# Reading a nanobody's interface with MutT

The target is DNA mismatch repair protein MutT from Actinomycetota, possibly just one domain of it: MSPSLNLRTAGLKLYSRLPSVVTQRAVRIAMPSFTLGVMPVISRPDGRVLLVRHSYMAGWGFPGGLVNRRERPEVAVARETREEVGLRIELIGEPAVTVDPFKQVIRVIYPAVPASGVDPMAARPASEEIIEVKWFDPKQLPSLAPEAREALATLERARGGYR

The starting binder is a nanobody (VHH): QVKLQESGGGLVQPGESLTLSCAVSVRLYVGSVLGWYRQAPGKQREMVASINYSGITKYLDSVKGRFTVSRDNTKNTVKLQMNSLKPEDTAIYYCNANILGKHGSVNYWGQGTQVTVSS

Predicted starting complex, target first:
């Protein structure tokens, strides 16, 4: 066995004896990472969808945000909706997923409805970055931010559209 | 407010090199893309190079092999090493940061730095 092969074998044996915390950190450094975002597409019984305007973006978008460390995405989407527009929601059906590999961003798009007993008209700006909150007829949507437009298209393809 | 501060432009002769640098005033995370664009007189602004958080790059075809983009995620800087400069590289070079927010990405631009390659 060549000397270089013996050194590689010794290195593999040493690596395998490390605690799992150390080896998991080495994998995290070596492998690409993604930021995970969530967006609810919240519909009223009449089919209208909830959109917001953000102070720092052109066009209308959905509520939502990033998933925190140690947070499940379905928890994150409920939390962000409550924080931004003061609305409790119930998730329905299956989510859709978008991936931007170059930006390293994944978004989970959750179809949702206002939770039982919640007045949908109580939704309002509830954080500093939200300037406006409105319900729109999905057949007469305003100008959408690019990420919101992508989310709707992806959800429509995955589910055959929504009404 | 996000600010981009460029440096390193100037006047050089053909075949010489320049390094452009840009500092971003906020901490950058995964989901950010940094890059360089340029605009020559009478032409559209064009992407020269971009680099994602993991160091994966894209280049304009005419600069491949001559220009190298790099980023330092601890200093929140992006650099453009420009080698073998040609008169056609003469332009204002703009730093760009595409920064991921909670609800989408926002583009931020520097003021530009002039690069002139004498003919």
């Amino acid at each position: 066995m060549s000397p270089s092969l013996n050194l590689r074998t010794a290195g593999l044996k040493l690596y395998s004896r490390l605690p799992s915390v150390v080896t998991q950190r080495a994998v995290r450094i070596a492998m690409p990472s993604f930021t995970l975002g969530v967006m609810p597409v919240i519909s009223r019984p009449d089919g209208r969808v909830l959109l917001v305007r953000h102070s720092y973006m052109a066009g209308w978008g959905f509520p939502g945000g990033l998933v925190n460390r140690r947070e499940r995405p379905e928890v994150a989407v409920a939390r962000e909706t409550r924080e931004e527009v003061g609305l409790r929601i119930e998730l329905i059906g299956e989510p859709a997923v978008t991936v931007d590999p170059f930006k390293q961003v994944i978004r989970v798009i959750y179809p949702a409805v206002p939770a039982s007993g919640v007045d949908p008209m109580a939704a309002r700006p509830a954080s500093e970055e939200i300037i406006e909150v409105k319900w729109f007829d999905p057949k007469q949507l305003p100008s959408l931010a690019p990420e919101a437009r992508e989310a709707l298209a992806t959800l429509e393809r995955a589910r055959g559209g929504y009404r | 407010q996000v600010k981009l501060q460029e440096s390193g432009g100037g006047l050089v002769q053909p075949g010489e090199s320049l390094t452009l640098s840009c500092a971003v005033s906020v901490r950058l995370y995964v989901g950010s893309v940094l890059g360089w664009y340029r605009q020559a007189p009478g032409k559209q602004r064009e992407m020269v190079a971009s680099i994602n958080y993991s160091g994966i790059t894209k280049y304009l075809d005419s600069v491949k092999g001559r220009f190298t983009v790099s980023r330092d995620n601890t200093k929140n800087t992006v650099k453009l090493q420009m080698n073998s400069l040609k008169p056609e590289d003469t332009a204002i070079y703009y730093c760009n940061a595409n920064i991921l927010g909670k609800h989408g990405s926002v583009n931020y631009w520097g003021q530009g730095t002039q690069v002139t390659v004498s003919s």

The site spans target loops bearing Tyr56, Gly64 to Leu66, Phe102 and Lys103, strand residues such as Thr35, His54 and Gln104, and glutamates including Glu80, Glu129 and Glu147. Numbering is sequential along each chain and follows no antibody scheme.

All structures and binding effects here are computed, not measured, and may be mistaken. Each mutant is built on and compared with the current lead, initially the starting nanobody.

## 1. Binder positions 104 and 106

In CDR3, Gly104 grazes target Met57, Arg107 and Glu147, while Val106 rests on target Tyr56. Would Gly104 to Asn with Val106 to Phe tighten or loosen the predicted grip?

Loosen it. Asn104 settles against target Met57 and Glu147, and Phe106 still meets Tyr56. The added bulk may strain the loop, but neither substitution can be singled out.

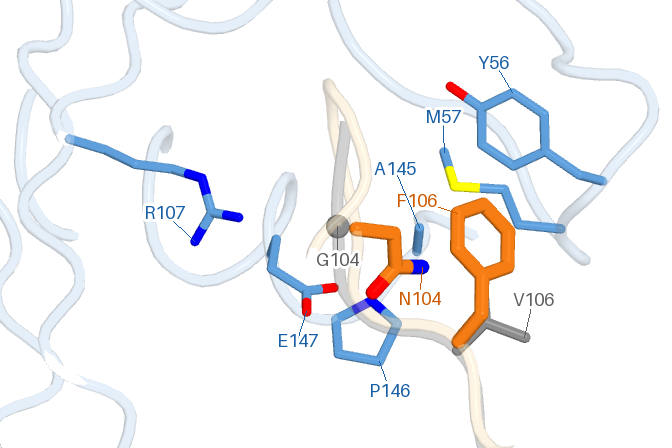
Gly104 to Asn and Val106 to Phe near target Tyr56, Met57 and Glu147, with old side chains gray, new ones orange and target residues blue. Dashes in these pictures mark polar contacts in a single prediction; a bond that most other predictions lack is treated as absent in the text.

## 2. Binder position 98

Asn98 in CDR3 hydrogen-bonds to target Lys103. What happens to predicted affinity when Asn98 to Gly is introduced?

It holds about steady, and the lead is unchanged. Gly98 has no lasting target contact, while binder Ser50 now meets target Phe102. The lost bond may be worth little, or the new contact may offset it.

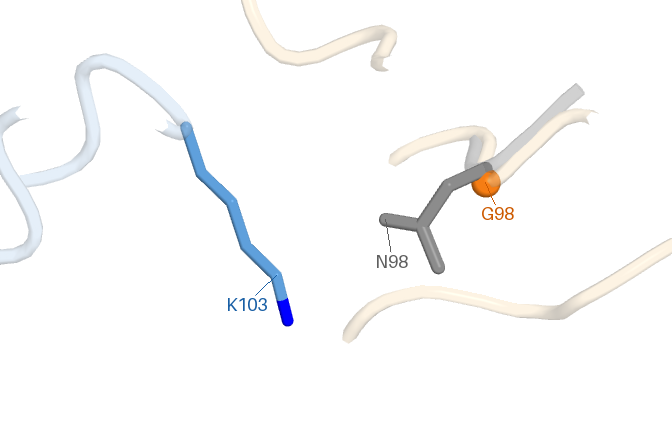
Asn98 to Gly beside target Lys103.

## 3. Binder position 54

Ser54 in CDR2 hydrogen-bonds to target Gln104 through both backbone and side chain. Would the Ser54 to Gly mutant outcompete the current lead?

No, it is predicted to lose. Gly54 only skims target Gln104. Removing the hydroxyl and making the backbone more flexible probably undoes this polar attachment.

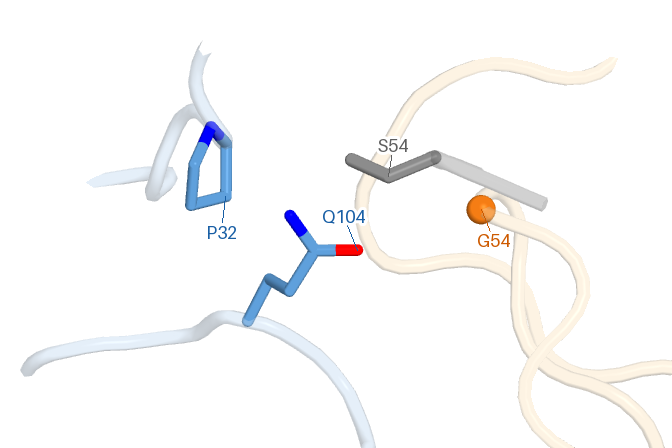
Ser54 to Gly near target Pro32 and Gln104.

## 4. Binder positions 98 and 105

In CDR3, Asn98 hydrogen-bonds to target Lys103, and the backbone of Ser105 to target Glu147. In which direction does Asn98 to Trp with Ser105 to Arg shift affinity?

Sharply downward, by prediction. No reliable bound arrangement emerges, so contacts cannot explain the drop. Either large side chain might crowd the interface.

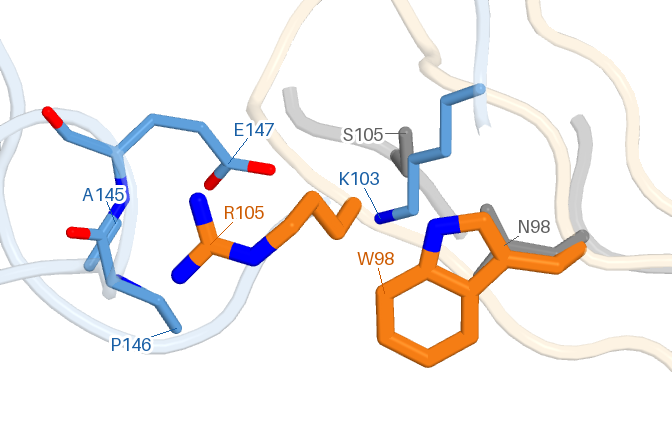
Asn98 to Trp and Ser105 to Arg, laid onto the earlier design's pose near target Lys103 and Glu147.

## 5. Binder position 33

Val33 in CDR1 nestles against target Phe102 and Lys103. Would Val33 to His tighten or loosen the grip?

Loosen it greatly, according to the model, which cannot place this mutant with confidence. A larger, polar ring plausibly fits poorly where a compact hydrophobic group sat.

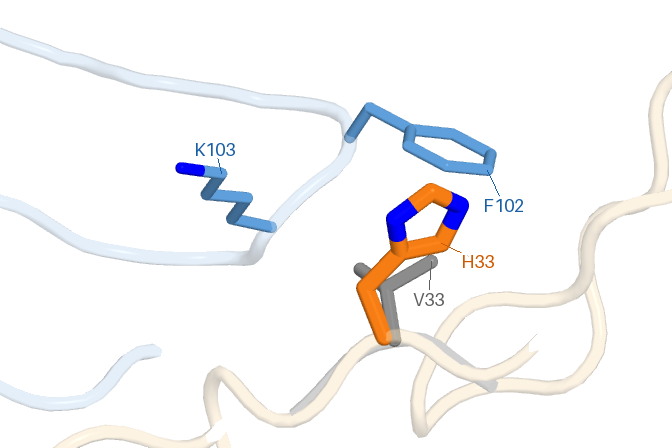
Val33 to His, laid onto the earlier design's pose beside target Phe102 and Lys103.

## 6. Binder position 54

Ser54 makes its CDR2 hydrogen bonds to target Gln104. What happens to affinity with Ser54 to Leu?

Predicted affinity falls steeply, and the binding geometry becomes uncertain. Leucine's side chain cannot hydrogen-bond and is bulkier, which may explain why it fares worse than glycine.

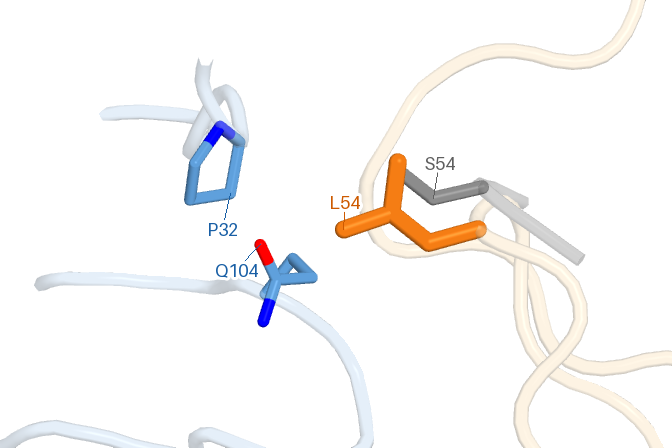
Ser54 to Leu near target Pro32 and Gln104.

## 7. Binder positions 54 and 103

Ser54 bonds to target Gln104. His103 in CDR3 hydrogen-bonds to target His54, Tyr56, Glu84 and the Gly64 backbone, and also lies against Pro63. Would a mutant with Ser54 to Asp and His103 to Val outcompete the current lead?

Yes, it is predicted to, and both substitutions carry forward. Asp54 keeps the bonds to target Gln104 and presses more closely against it, while the backbone of binder Tyr53 gains a bond there too. Val103 sits against target His54 and Gly64 without histidine's hydrogen bonds. Those bonds may have barely repaid the cost of burying a polar ring, though the credit cannot be divided between the substitutions.

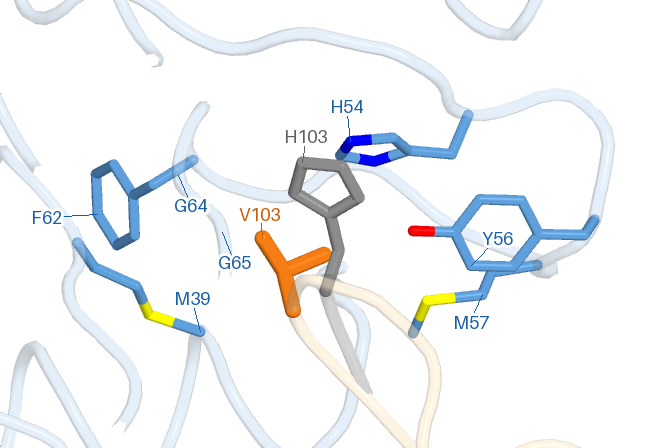
His103 to Val among target His54, Tyr56 and Gly64.

## 8. Binder positions 52 and 101

Asn52 in CDR2 lies against target Phe102 and hydrogen-bonds to its backbone and to Gln104. Gly101 in CDR3 brushes target Leu66. Which way does Asn52 to Asp with Gly101 to Leu move affinity?

Far downward, in the prediction, with no dependable pose. Aspartate lacks asparagine's hydrogen-bond donor, which could matter beside the target backbone, but the leucine may also contribute.

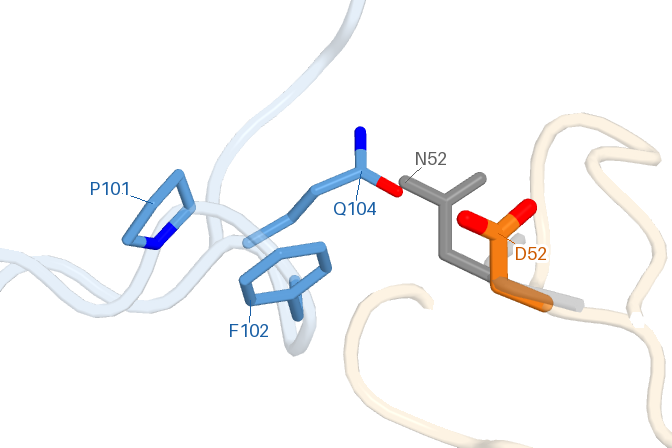
Asn52 to Asp near target Pro101, Phe102 and Gln104.

## 9. Binder positions 100 and 106

In CDR3, Leu100 lies against target Thr35, Leu66 and Val105, while Val106 now only grazes target Tyr56. Would Leu100 to Asp with Val106 to Tyr tighten or loosen the grip?

The model expects it to loosen. Asp100 gains a hydrogen bond to target Thr35 and a salt bridge to Arg107, and Tyr106 meets target Tyr56 and Met57. Binder Lys102 and Ser105 also add bonds, but binder Val30 loses its backbone bond to target Thr35. Putting a charge on a largely hydrophobic patch may cost more than the new bonds return, although the tyrosine could share the blame.

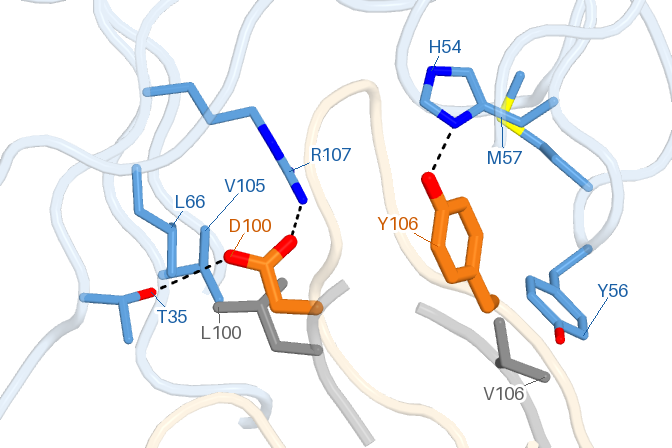
Leu100 to Asp and Val106 to Tyr near target Thr35, Tyr56, Met57 and Arg107.

## 10. Binder positions 32 and 56

Ser32 in CDR1 makes glancing contact with target Lys103, and Ile56 in CDR2 leans on target Phe102. What happens to affinity with Ser32 to Asp and Ile56 to Gly?

Predicted affinity rises, and this mutant becomes the current lead. Asp32 has no stable target contact, and Gly56 hardly reaches target Phe102. Binder Val106 settles back onto target Tyr56, while binder Tyr53 loses its bond to target Gln104. These contacts do not explain the gain.

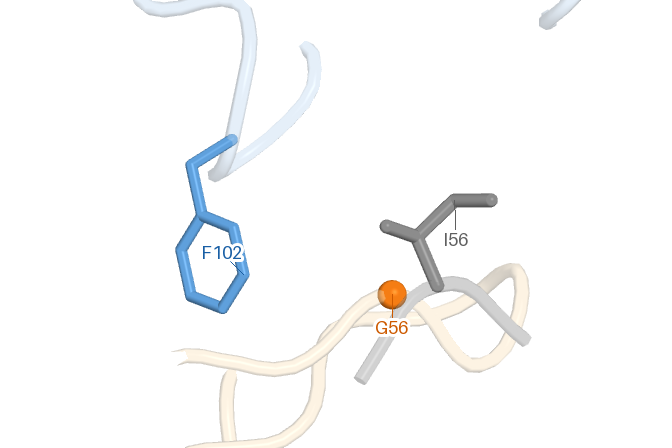
Ile56 to Gly beside target Phe102.

## 11. Binder positions 58 and 104

Lys58 in CDR2 rests on target Phe102, and Gly104 in CDR3 skims target Met57, Arg107 and Glu147. Would Lys58 to Leu with Gly104 to Val outcompete the current lead?

No, it is expected to lose. Leu58 still meets target Phe102, and Val104 contacts target Tyr56, Met57 and Glu147. Both mutants replacing Gly104 add contact yet fare worse, hinting that the loop benefits from glycine's flexibility, though each carries a second substitution.

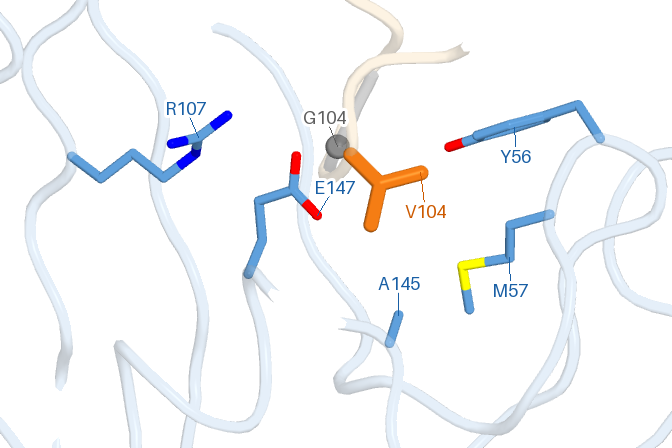
Gly104 to Val near target Tyr56, Met57 and Glu147.

## 12. Binder positions 31 and 50

Gly31 in CDR1 shares a backbone-to-backbone hydrogen bond with target Lys103, and Ser50 in CDR2 touches target Phe102. In which direction does Gly31 to Thr with Ser50 to Leu shift affinity?

Steeply downward, as modelled. Leu50 still touches target Phe102. Thr31 meets target Thr35 and Val105 but loses the backbone bond, and binder Val30 loses its hold on target Phe34, Thr35 and Gln104. The threonine may push CDR1 out of place, although its effect is not isolated.

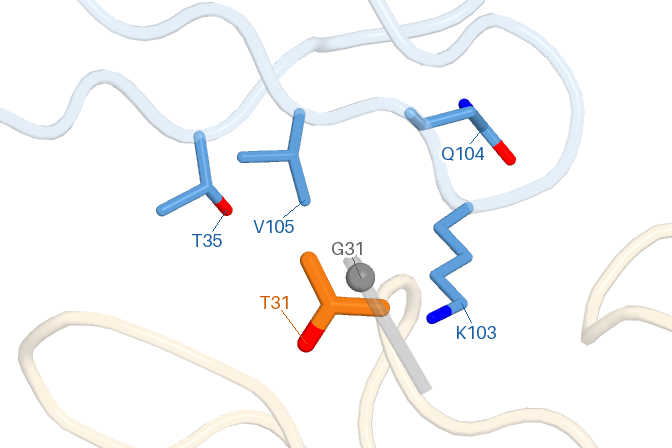
Gly31 to Thr near target Thr35, Lys103 and Val105.

## 13. Binder position 53

Tyr53 in CDR2 lightly brushes target Gln104. Would Tyr53 to Phe tighten or loosen the grip?

Neither, by prediction, so the lead keeps tyrosine. Phe53 makes the same faint contact, suggesting that the hydroxyl contributes little.

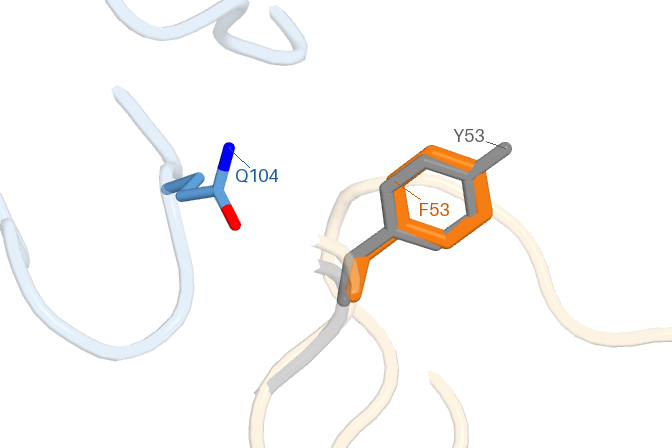
Tyr53 to Phe beside target Gln104.

## 14. Binder position 102

Lys102 in CDR3 lies against target Gly65 and forms salt bridges with target Glu80 and Glu129. What happens to affinity with Lys102 to Asn?

Computed affinity falls. Asn102 keeps the contact with target Gly65 but loses both salt bridges. A short, neutral side chain apparently cannot replace a long, positive one among these glutamates.

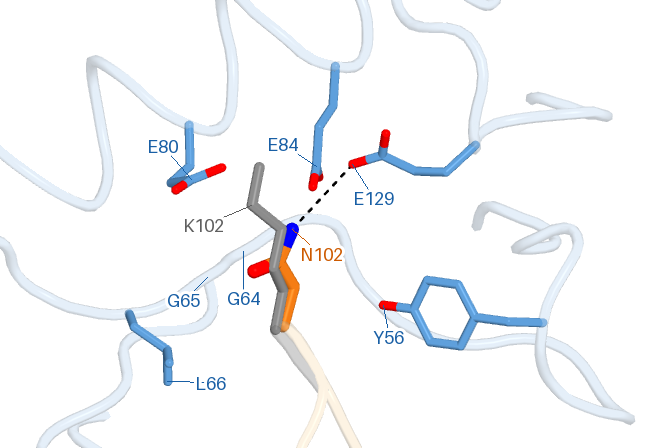
Lys102 to Asn near target Gly65, Glu80 and Glu129.

## 15. Binder positions 52 and 106

Asn52 in CDR2 rests on target Phe102 and bonds to its backbone, while Val106 in CDR3 meets target Tyr56. Would Asn52 to Tyr with Val106 to Trp outcompete the current lead?

No, it is predicted to lose badly, and no convincing complex forms in the model. Either ring might be too large. Every mutant replacing Asn52 or Val106 has lost ground, but always with another substitution present.

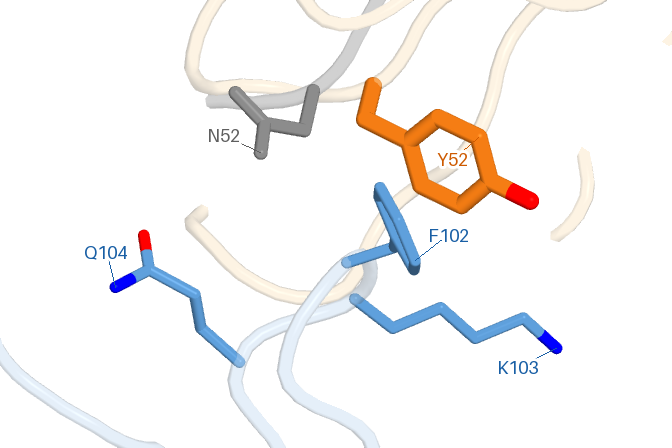
Asn52 to Tyr near target Phe102, Lys103 and Gln104.

## 16. Binder position 101

Gly101 in CDR3 just reaches target Leu66. Which way does Gly101 to Arg move affinity?

Upward, by prediction, and the substitution is kept. Arg101 lies against target Tyr56 and forms a salt bridge with Glu129. Binder Lys102 now presses on target Glu80, and the backbones of binder Val103 and Tyr53 bond to target Tyr56 and Gln104, respectively. Arginine probably suits this spot because it can both cover an aromatic ring and reach an acid, which the leucine tried earlier cannot.

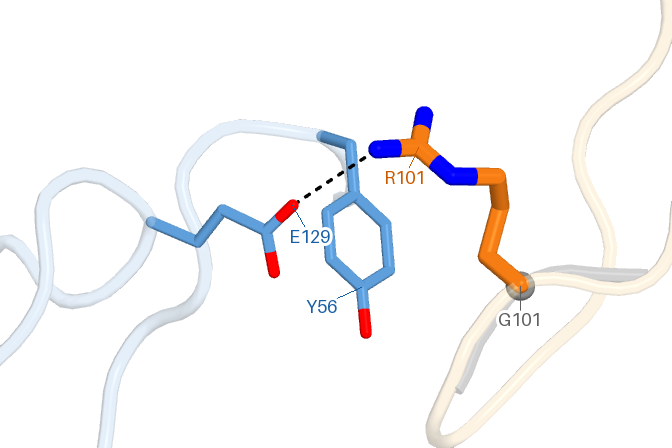
Gly101 to Arg beside target Tyr56 and Glu129.

## What the predictions favor

The best design overall carries Ser32 to Asp, Ser54 to Asp, Ile56 to Gly, Gly101 to Arg and His103 to Val. It has a confidently modelled interface and is predicted to bind far better than the starting nanobody.

Its sequence is: QVKLQESGGGLVQPGESLTLSCAVSVRLYVGDVLGWYRQAPGKQREMVASINYDGGTKYLDSVKGRFTVSRDNTKNTVKLQMNSLKPEDTAIYYCNANILRKVGSVNYWGQGTQVTVSS

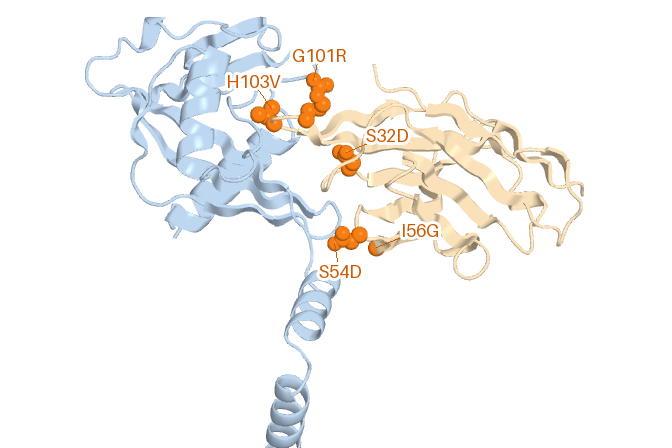
The whole final complex, with the target pale blue, the binder pale orange and side chains that differ from the start as orange spheres.

At the target's acidic patch, the predictions favor long, positive side chains: binder Arg101 pairs with target Glu129, and binder Lys102 with target Glu80. Around target Phe102 and Gln104, they favor compact hydrophobic valine at binder position 33 and a short hydrogen-bonding side chain at 54. Binder Val30 adds packing and a backbone bond at target Ser33 to Thr35.

Paired substitutions give weaker support for keeping binder Gly31 and Gly104, the amide of Asn52, and hydrophobic Leu100 and Val106. Valine serves at binder position 103, while the Tyr53 hydroxyl and Asn98 side chain appear dispensable.

The predictions argue against histidine at binder position 33, glycine or leucine at 54 and loss of the charge at 102. More tentatively, they warn against bulk at 31, 52, 98 and 104 to 106, and against an acid at 100. This target appears to reward matching size and charge more than simply adding contacts.